# Shaping a minibinder for a Burkholderiaceae calcium binding protein

The target is a calcium binding protein from Burkholderiaceae, or possibly one domain of it.

Target sequence: MAKPRIDAKREHRIEMEVVVDAYTEEERAMSWYCYLEEQLSFPFEAGIRQAMASSPLHPGEHVSVTGLAHEDLCRVGIFVWARWGQRDVVAPLAQIVPVNSDKPTRLAVADWHYWHDQGYAF

Starting binder sequence: MSWEEVMEKARDVEGQIADVRFLLSQGAGEEAEALEFQLEIKEISLRWLRRELMRMRREERREEAS

Modelled complex:
Amino acid sequence: MAKPRIDAKREHRIEMEVVVDAYTEEERAMSWYCYLEEQLSFPFEAGIRQAMASSPLHPGEHVSVTGLAHEDLCRVGIFVWARWGQRDVVAPLAQIVPVNSDKPTRLAVADWHYWHDQGYAF
Amino acid sequence: MSWEEVMEKARDVEGQIADVRFLLSQGAGEEAEALEFQLEIKEISLRWLRRELMRMRREERREEAS
């Protein structure tokens, strides 16, 4: 996997607007959860950008993302409820790509993808 | 979420847990580690859903008592 490039503008914005005053992993996880809950407009249609061990979803699948999953999962990562066919599944936001969603949703998901792809800890 | 939505999600997750456990029992090979991780996530989710049902039941009782 190629090493991701640093996006200094995005890092500054995340540091100032998302994780400001969060000093522990738990505080940063809750800060991300609050930010995503505020910015994401549910439901939104989405594709899958990569397979992940935490999820049965693969590229080529289509889902409707209906909400953030519960905060108990924040210690593992940021998860969403996704409607996959006739089932509700829990899937990592890291594999979710919004399709035709509003700008705040696209930006917030991209922010989480960036943070996740850098390998940053909560 | 409504009571009905939480119940439906819980039923879905219970079925998914049963499916993953079945696959593991059949010898998952190289997929076993991923399936075990997925099982952990689903079990955490089911535990949360069941707590949510209990919370809603307690809230309903408080409203009836007021």

All structures and changes in binding described here are computed predictions, not measurements.

## The second helix and its flanking salt bridges

Step 1 makes the double mutation D19->M/Q38->I in the starting binder, which is the first working design. D19, on the binder's first helix, forms a salt bridge with target R87, while Q38, on the second helix, rests against target loop residues S54, S55 and P56. The pair is predicted to be strongly affinity-reducing. The variant cannot be placed reliably on the target, and the cost may come from the lost charge, the altered loop contact or both.

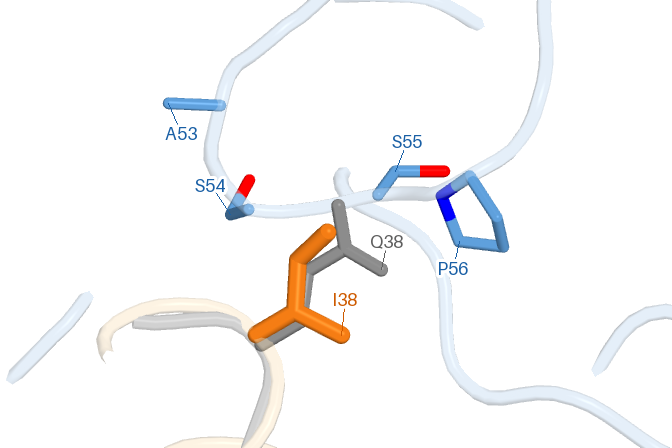
Q38->I near target A53, S54, S55 and P56, with the variant laid onto the earlier design's pose (old side chain gray, new one orange, target residues blue). The close-ups each come from a single predicted structure, whose polar contacts are dashed; a bond that most other predictions lack is treated as absent in the text.

Step 2 combines Q38->I with R51->E, replacing the same loop-facing glutamine and a binder arginine that pairs with target D72. The result is likely a poorer binder than the working design, according to the prediction. Its position on the target is uncertain. A glutamate could be repelled by D72, but that effect cannot be separated from the change at position 38.

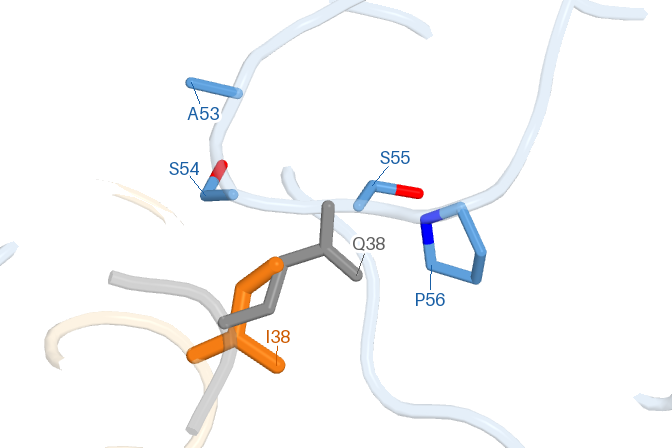
Q38->I beside target A53, S54, S55 and P56.

Step 3 tries Q38->L/S45->T. Binder Q38 lies along the target's S54 loop, and binder S45 sits against target H70 and hydrogen-bonds to it. Modelled binding drops, and no dependable arrangement of the complex emerges. Each variant with a hydrophobic residue at position 38 has lost ground, which suggests that this small, polar loop suits glutamine, although each also carries a second mutation.

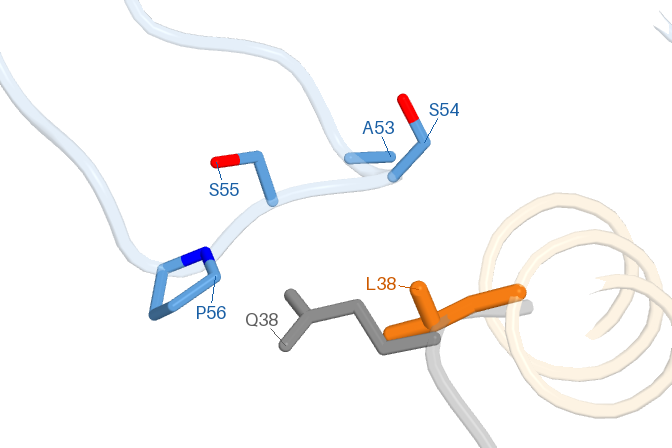
Q38->L beside target A53, S54, S55 and P56.

Step 4 changes only the binder serine that bonds to target H70, with S45->E. Against the target, this form is predicted to perform worse than the working design. The glutamate's contacts are unresolved, but a longer, charged side chain may fit poorly where a small hydroxyl group sat.

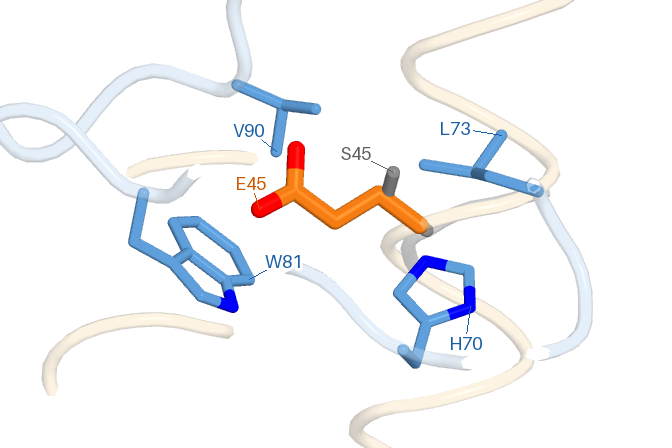
S45->E, overlaid on the earlier design's pose, among target H70, L73, W81 and V90.

Step 5 introduces E8->M/I44->H. Binder E8 makes a salt bridge with target R83, and binder I44 leans on target D72 and L73. With these mutations, the computed interaction is undermined. No clear binding geometry is available to divide the blame, though polar histidine is plausibly a poor substitute for isoleucine next to a leucine.

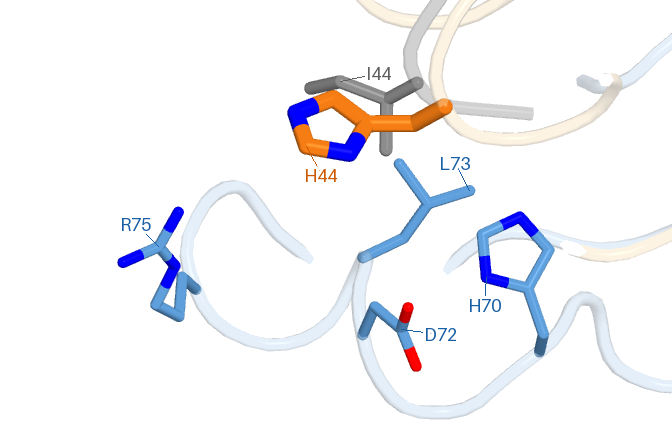
I44->H with target H70, D72, L73 and R75.

Step 6 makes F37->N, replacing a binder ring that covers target A53, S54 and V76. The variant's predicted affinity is lower than that of the working design, which is still the starting sequence. Its placement is doubtful, but a small amide would be expected to offer the target's alanine and valine little nonpolar surface.

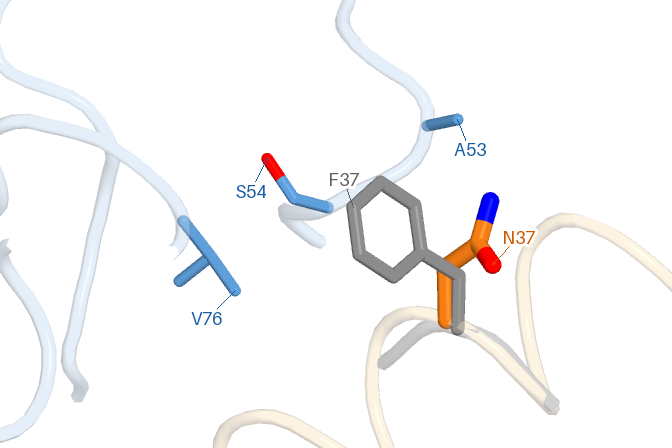
F37->N facing target A53, S54 and V76.

## The charged patch around target D88 and the loop at A53

Step 7 applies E8->R/D19->E to the first helix, where binder E8 pairs with target R83 and binder D19 with target R87. The combination is predicted to be affinity-enhancing and becomes the working design. R8 forms a salt bridge with target D88, despite lying near the like charge of R83. E19 keeps the bridge to R87, and binder D12 now touches that arginine too. The longer side chains may reach their partners more comfortably, but neither mutation can be credited alone.

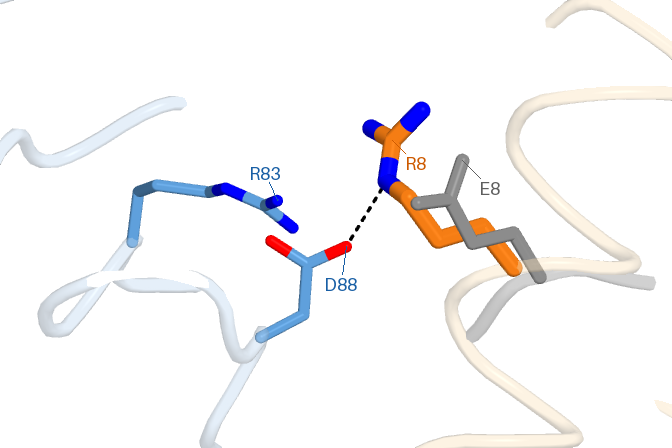
E8->R with target R83 and D88.

Step 8 makes F37->L, again replacing the binder ring that lies over target A53, S54 and V76. The prediction makes this likely a better binder than the working design, and the mutation is carried forward. Leucine stays against A53 and S54 but gives up V76, so the contacts alone do not explain the gain. It may fit the loop more easily than phenylalanine while supplying the hydrophobic surface that asparagine lacks.

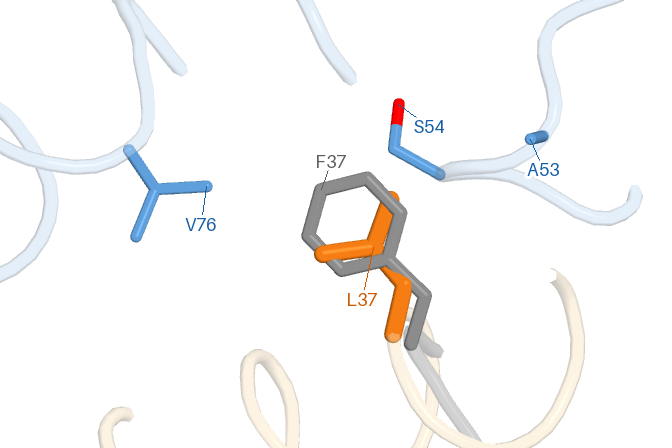
F37->L facing target A53, S54 and V76.

Step 9 tries R8->N/L49->T. Binder R8 bridges to target D88 close to R83, and binder L49 rests on target W81. Modelled binding drops sharply. N8 finds no stable partner, whereas T49 still touches W81. Binder S45 and W48 also come to lie against W81, and binder I41 meets target V90. These additions do not compensate, and the lost salt bridge is a reasonable suspect, although T49 may contribute.

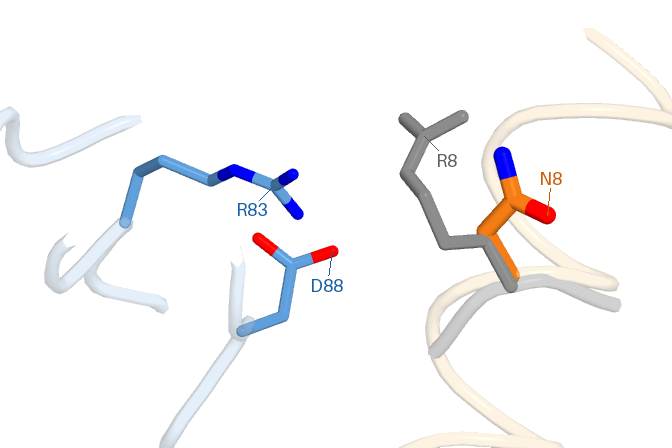
R8->N with target R83 and D88.

## The surfaces around target D72 and W81

Step 10 makes R51->H at the binder arginine that pairs with target D72. This form is expected to perform worse against the target than the working design. H51 makes no consistent contact, probably because histidine is too short and too seldom charged to replace arginine in the salt bridge.

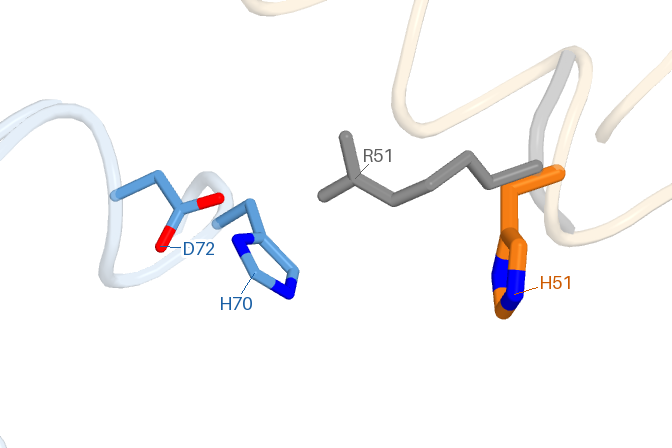
R51->H near target H70 and D72.

Step 11 introduces D12->Y/I44->H. Binder D12 bridges to target R83, touches R87 and hydrogen-bonds to the backbone of D88, close to that residue's negative charge. Binder I44 lies against target D72 and L73. The predicted interaction is severely undermined, and the variant has no trustworthy docked position. Tyrosine could disrupt the polar network around position 12, but I44->H, shared with step 5, may also be responsible.

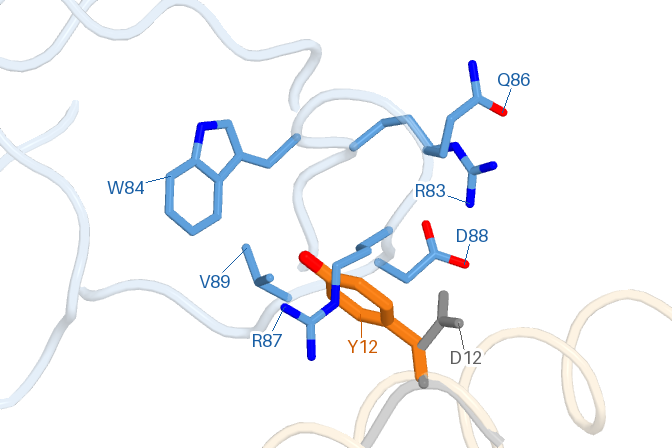
D12->Y, overlaid on the earlier design's pose, with target R83, W84, Q86, R87, D88 and V89.

Step 12 makes V13->F/S45->Y. Binder V13 sits against target W81, while binder S45, in the present working design, only grazes target L73, W81 and V90. The variant's computed affinity is far lower than the working design's. Its contacts cannot be assigned with confidence, but the added aromatic rings may crowd the space around W81.

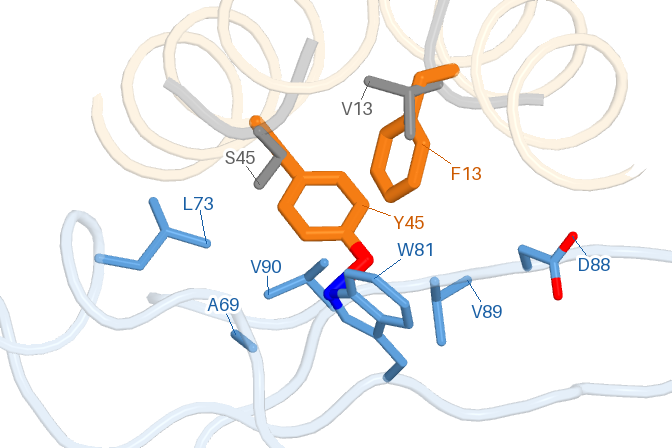
V13->F/S45->Y among target A69, L73, W81, D88, V89 and V90.

Step 13 makes V13->W/S45->L, replacing the same binder valine on target W81 and the same lightly engaged serine. This pair is predicted to be strongly affinity-reducing, again without a well-defined complex. Every replacement for S45 so far is larger than serine, and each belongs to a weaker design in the predictions. Light contact therefore need not mean spare room, although here the tryptophan alone could account for the loss.

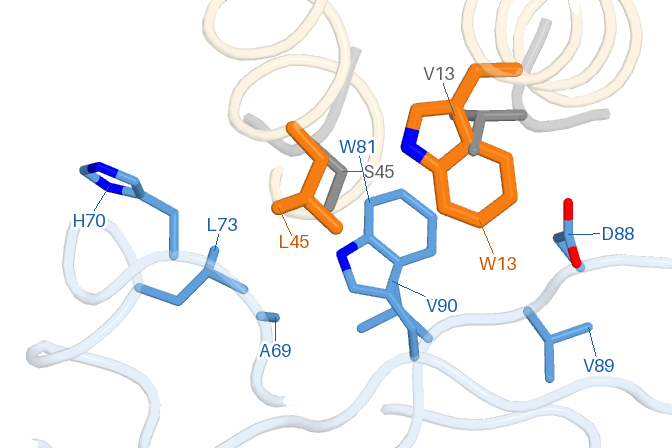
V13->W/S45->L among target A69, H70, L73, W81, D88, V89 and V90.

## Target S54 and the segment from R83 to D88

Step 14 makes L37->V at the binder leucine that touches target A53 and S54. As modelled, this is likely a poorer binder than the working design. Valine retains S54 but loses A53, and binder I41 loses its own contact with S54. Position 37 seems to need a nonpolar side chain of intermediate size, with more reach than valine and less bulk than phenylalanine.

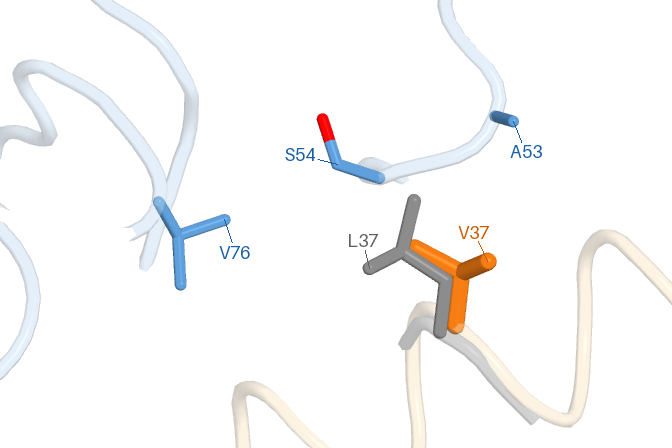
L37->V facing target A53, S54 and V76.

Step 15 tries R8->H, changing only the binder arginine that pairs with target D88 beside R83. Predicted binding drops steeply. H8 hydrogen-bonds to both target residues, but the salt bridge to D88 disappears, as does the one between binder D12 and target R83. Hydrogen bonds apparently do not make up for these charge pairs, a reading that also fits step 9.

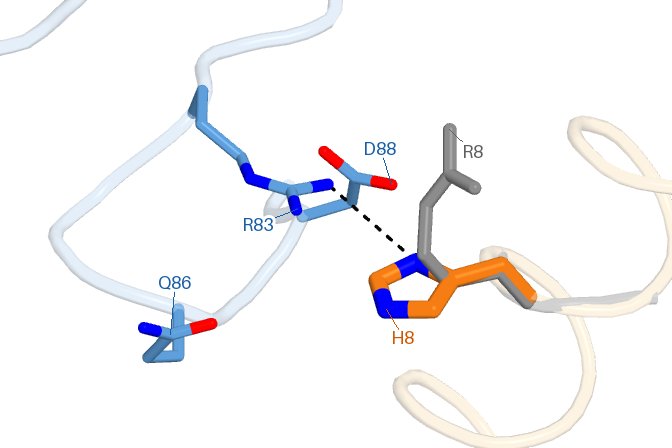
R8->H with target R83, Q86 and D88.

Step 16 introduces Q16->R. Binder Q16 lies along target R87 and hydrogen-bonds to the backbone of target D88. The arginine form is predicted to perform far worse than the working design. How it would sit is unclear, but it may both forfeit the backbone bond and bring a positive charge too close to R87.

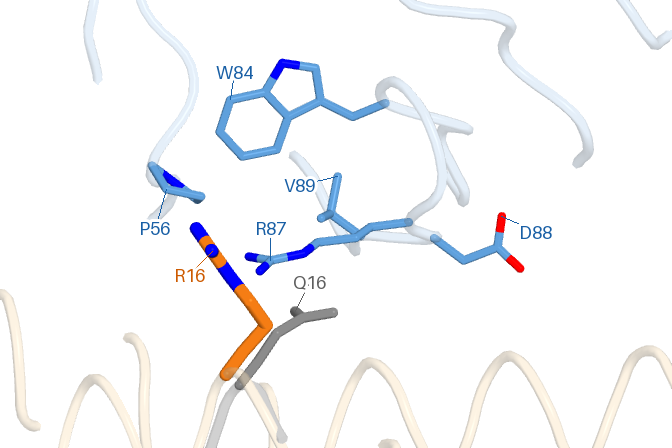
Q16->R with target P56, W84, R87, D88 and V89.

Step 17 makes G15->E at a binder glycine that only brushes target R87. Owing to this mutation, the modelled interaction is greatly reinforced, and E15 joins the working design. The glutamate forms a salt bridge with R87, which binder E19 already engages. The added attraction is the likely cause, and replacing a flexible glycine may also steady the first helix.

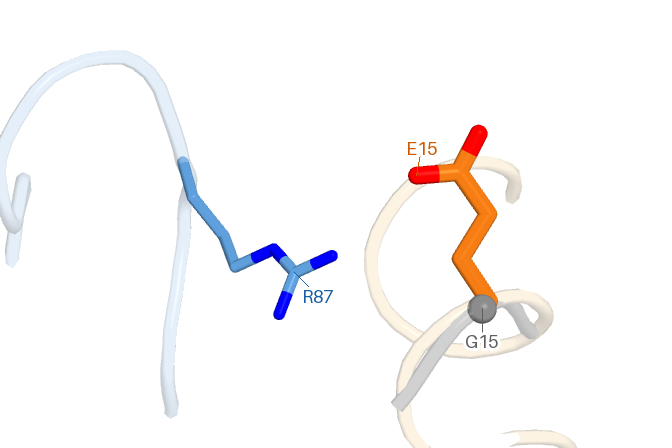
G15->E beside target R87.

## The strand bearing target F79 and W81

Step 18 makes K9->N. Binder K9 lies across target W81 and D88 and forms a salt bridge with the latter. The variant's predicted affinity is much lower than the working design's, and its orientation on the target is left undetermined. Lysine offers a hydrocarbon stem to the tryptophan and a charged tip to the aspartate, and short, neutral asparagine can probably fill neither role.

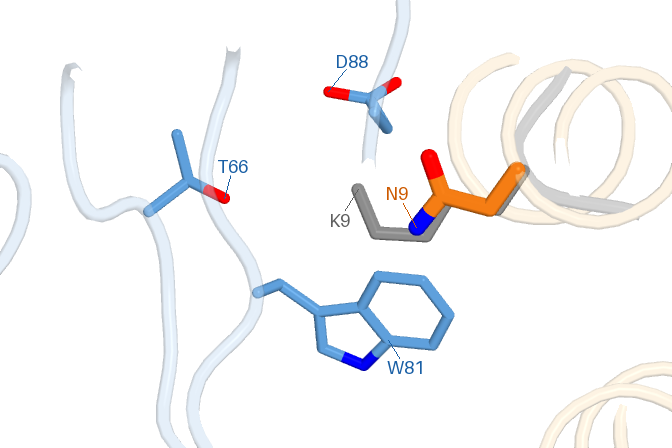
K9->N with target T66, W81 and D88.

Step 19 introduces I41->W/S45->H. Binder I41 nestles among target S54, L73, V76 and F79, and in this working design binder S45 hydrogen-bonds to target H70. The pair is predicted to be strongly affinity-reducing. No reliable structure shows why, but either ring could overfill a closely fitted surface and push the second helix away.

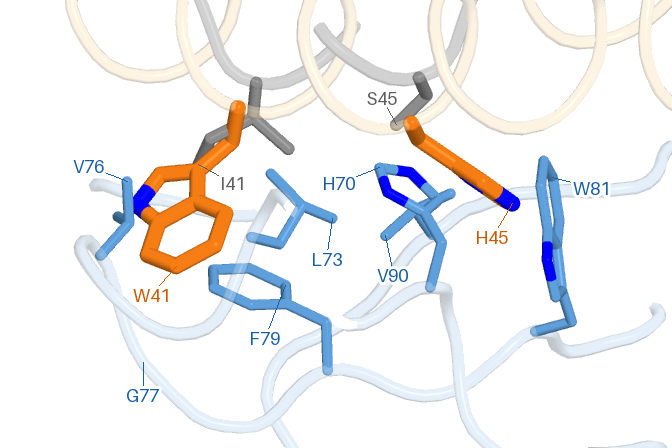
I41->W/S45->H, overlaid on the earlier design's pose, among target H70, L73, V76, G77, F79, W81 and V90.

## The whole interface

The best design is the one reached in step 17. It carries E8->R/G15->E/D19->E/F37->L and is predicted to bind far better than the starting sequence, with a confidently modelled interface.

Final binder sequence: MSWEEVMRKARDVEEQIAEVRFLLSQGAGEEAEALELQLEIKEISLRWLRRELMRMRREERREEAS

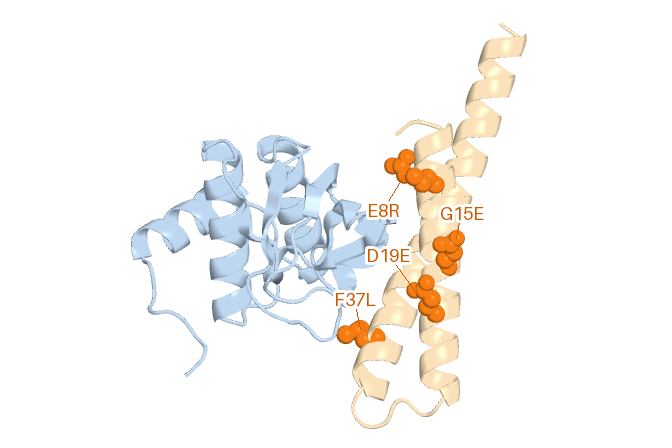
The final complex, with the target pale blue, the binder pale orange and the side chains that differ from the start as orange spheres.

On the binder's first helix, the predictions favor charges matched to the target segment from R83 to D88. Glutamates at binder positions 15 and 19 engage target R87, binder D12 pairs with target R83, and the long, positive binder residues R8 and K9 reach target D88. Binder Q16 supplies a neutral hydrogen bond to the target backbone. Single mutations give the clearest support for R8, K9, E15 and Q16.

Against the target's nonpolar surfaces, the predictions favor aliphatic side chains of moderate size. Leucine is the best of those tried at binder position 37. Binder I41 and I44 cover the area around target L73, and binder V13 and L49 meet target W81, although these positions are changed only in double mutants. Among the second helix's polar residues, a small serine at 45 suits target H70, arginine at 51 suits target D72, and glutamine at 38 probably suits the target's S54 loop.

The changes to avoid, by these predictions, are shorter, neutral residues at binder positions 8, 9 and 51, arginine at 16, a small or polar residue at 37, and probably added bulk at 13, 41 and 45.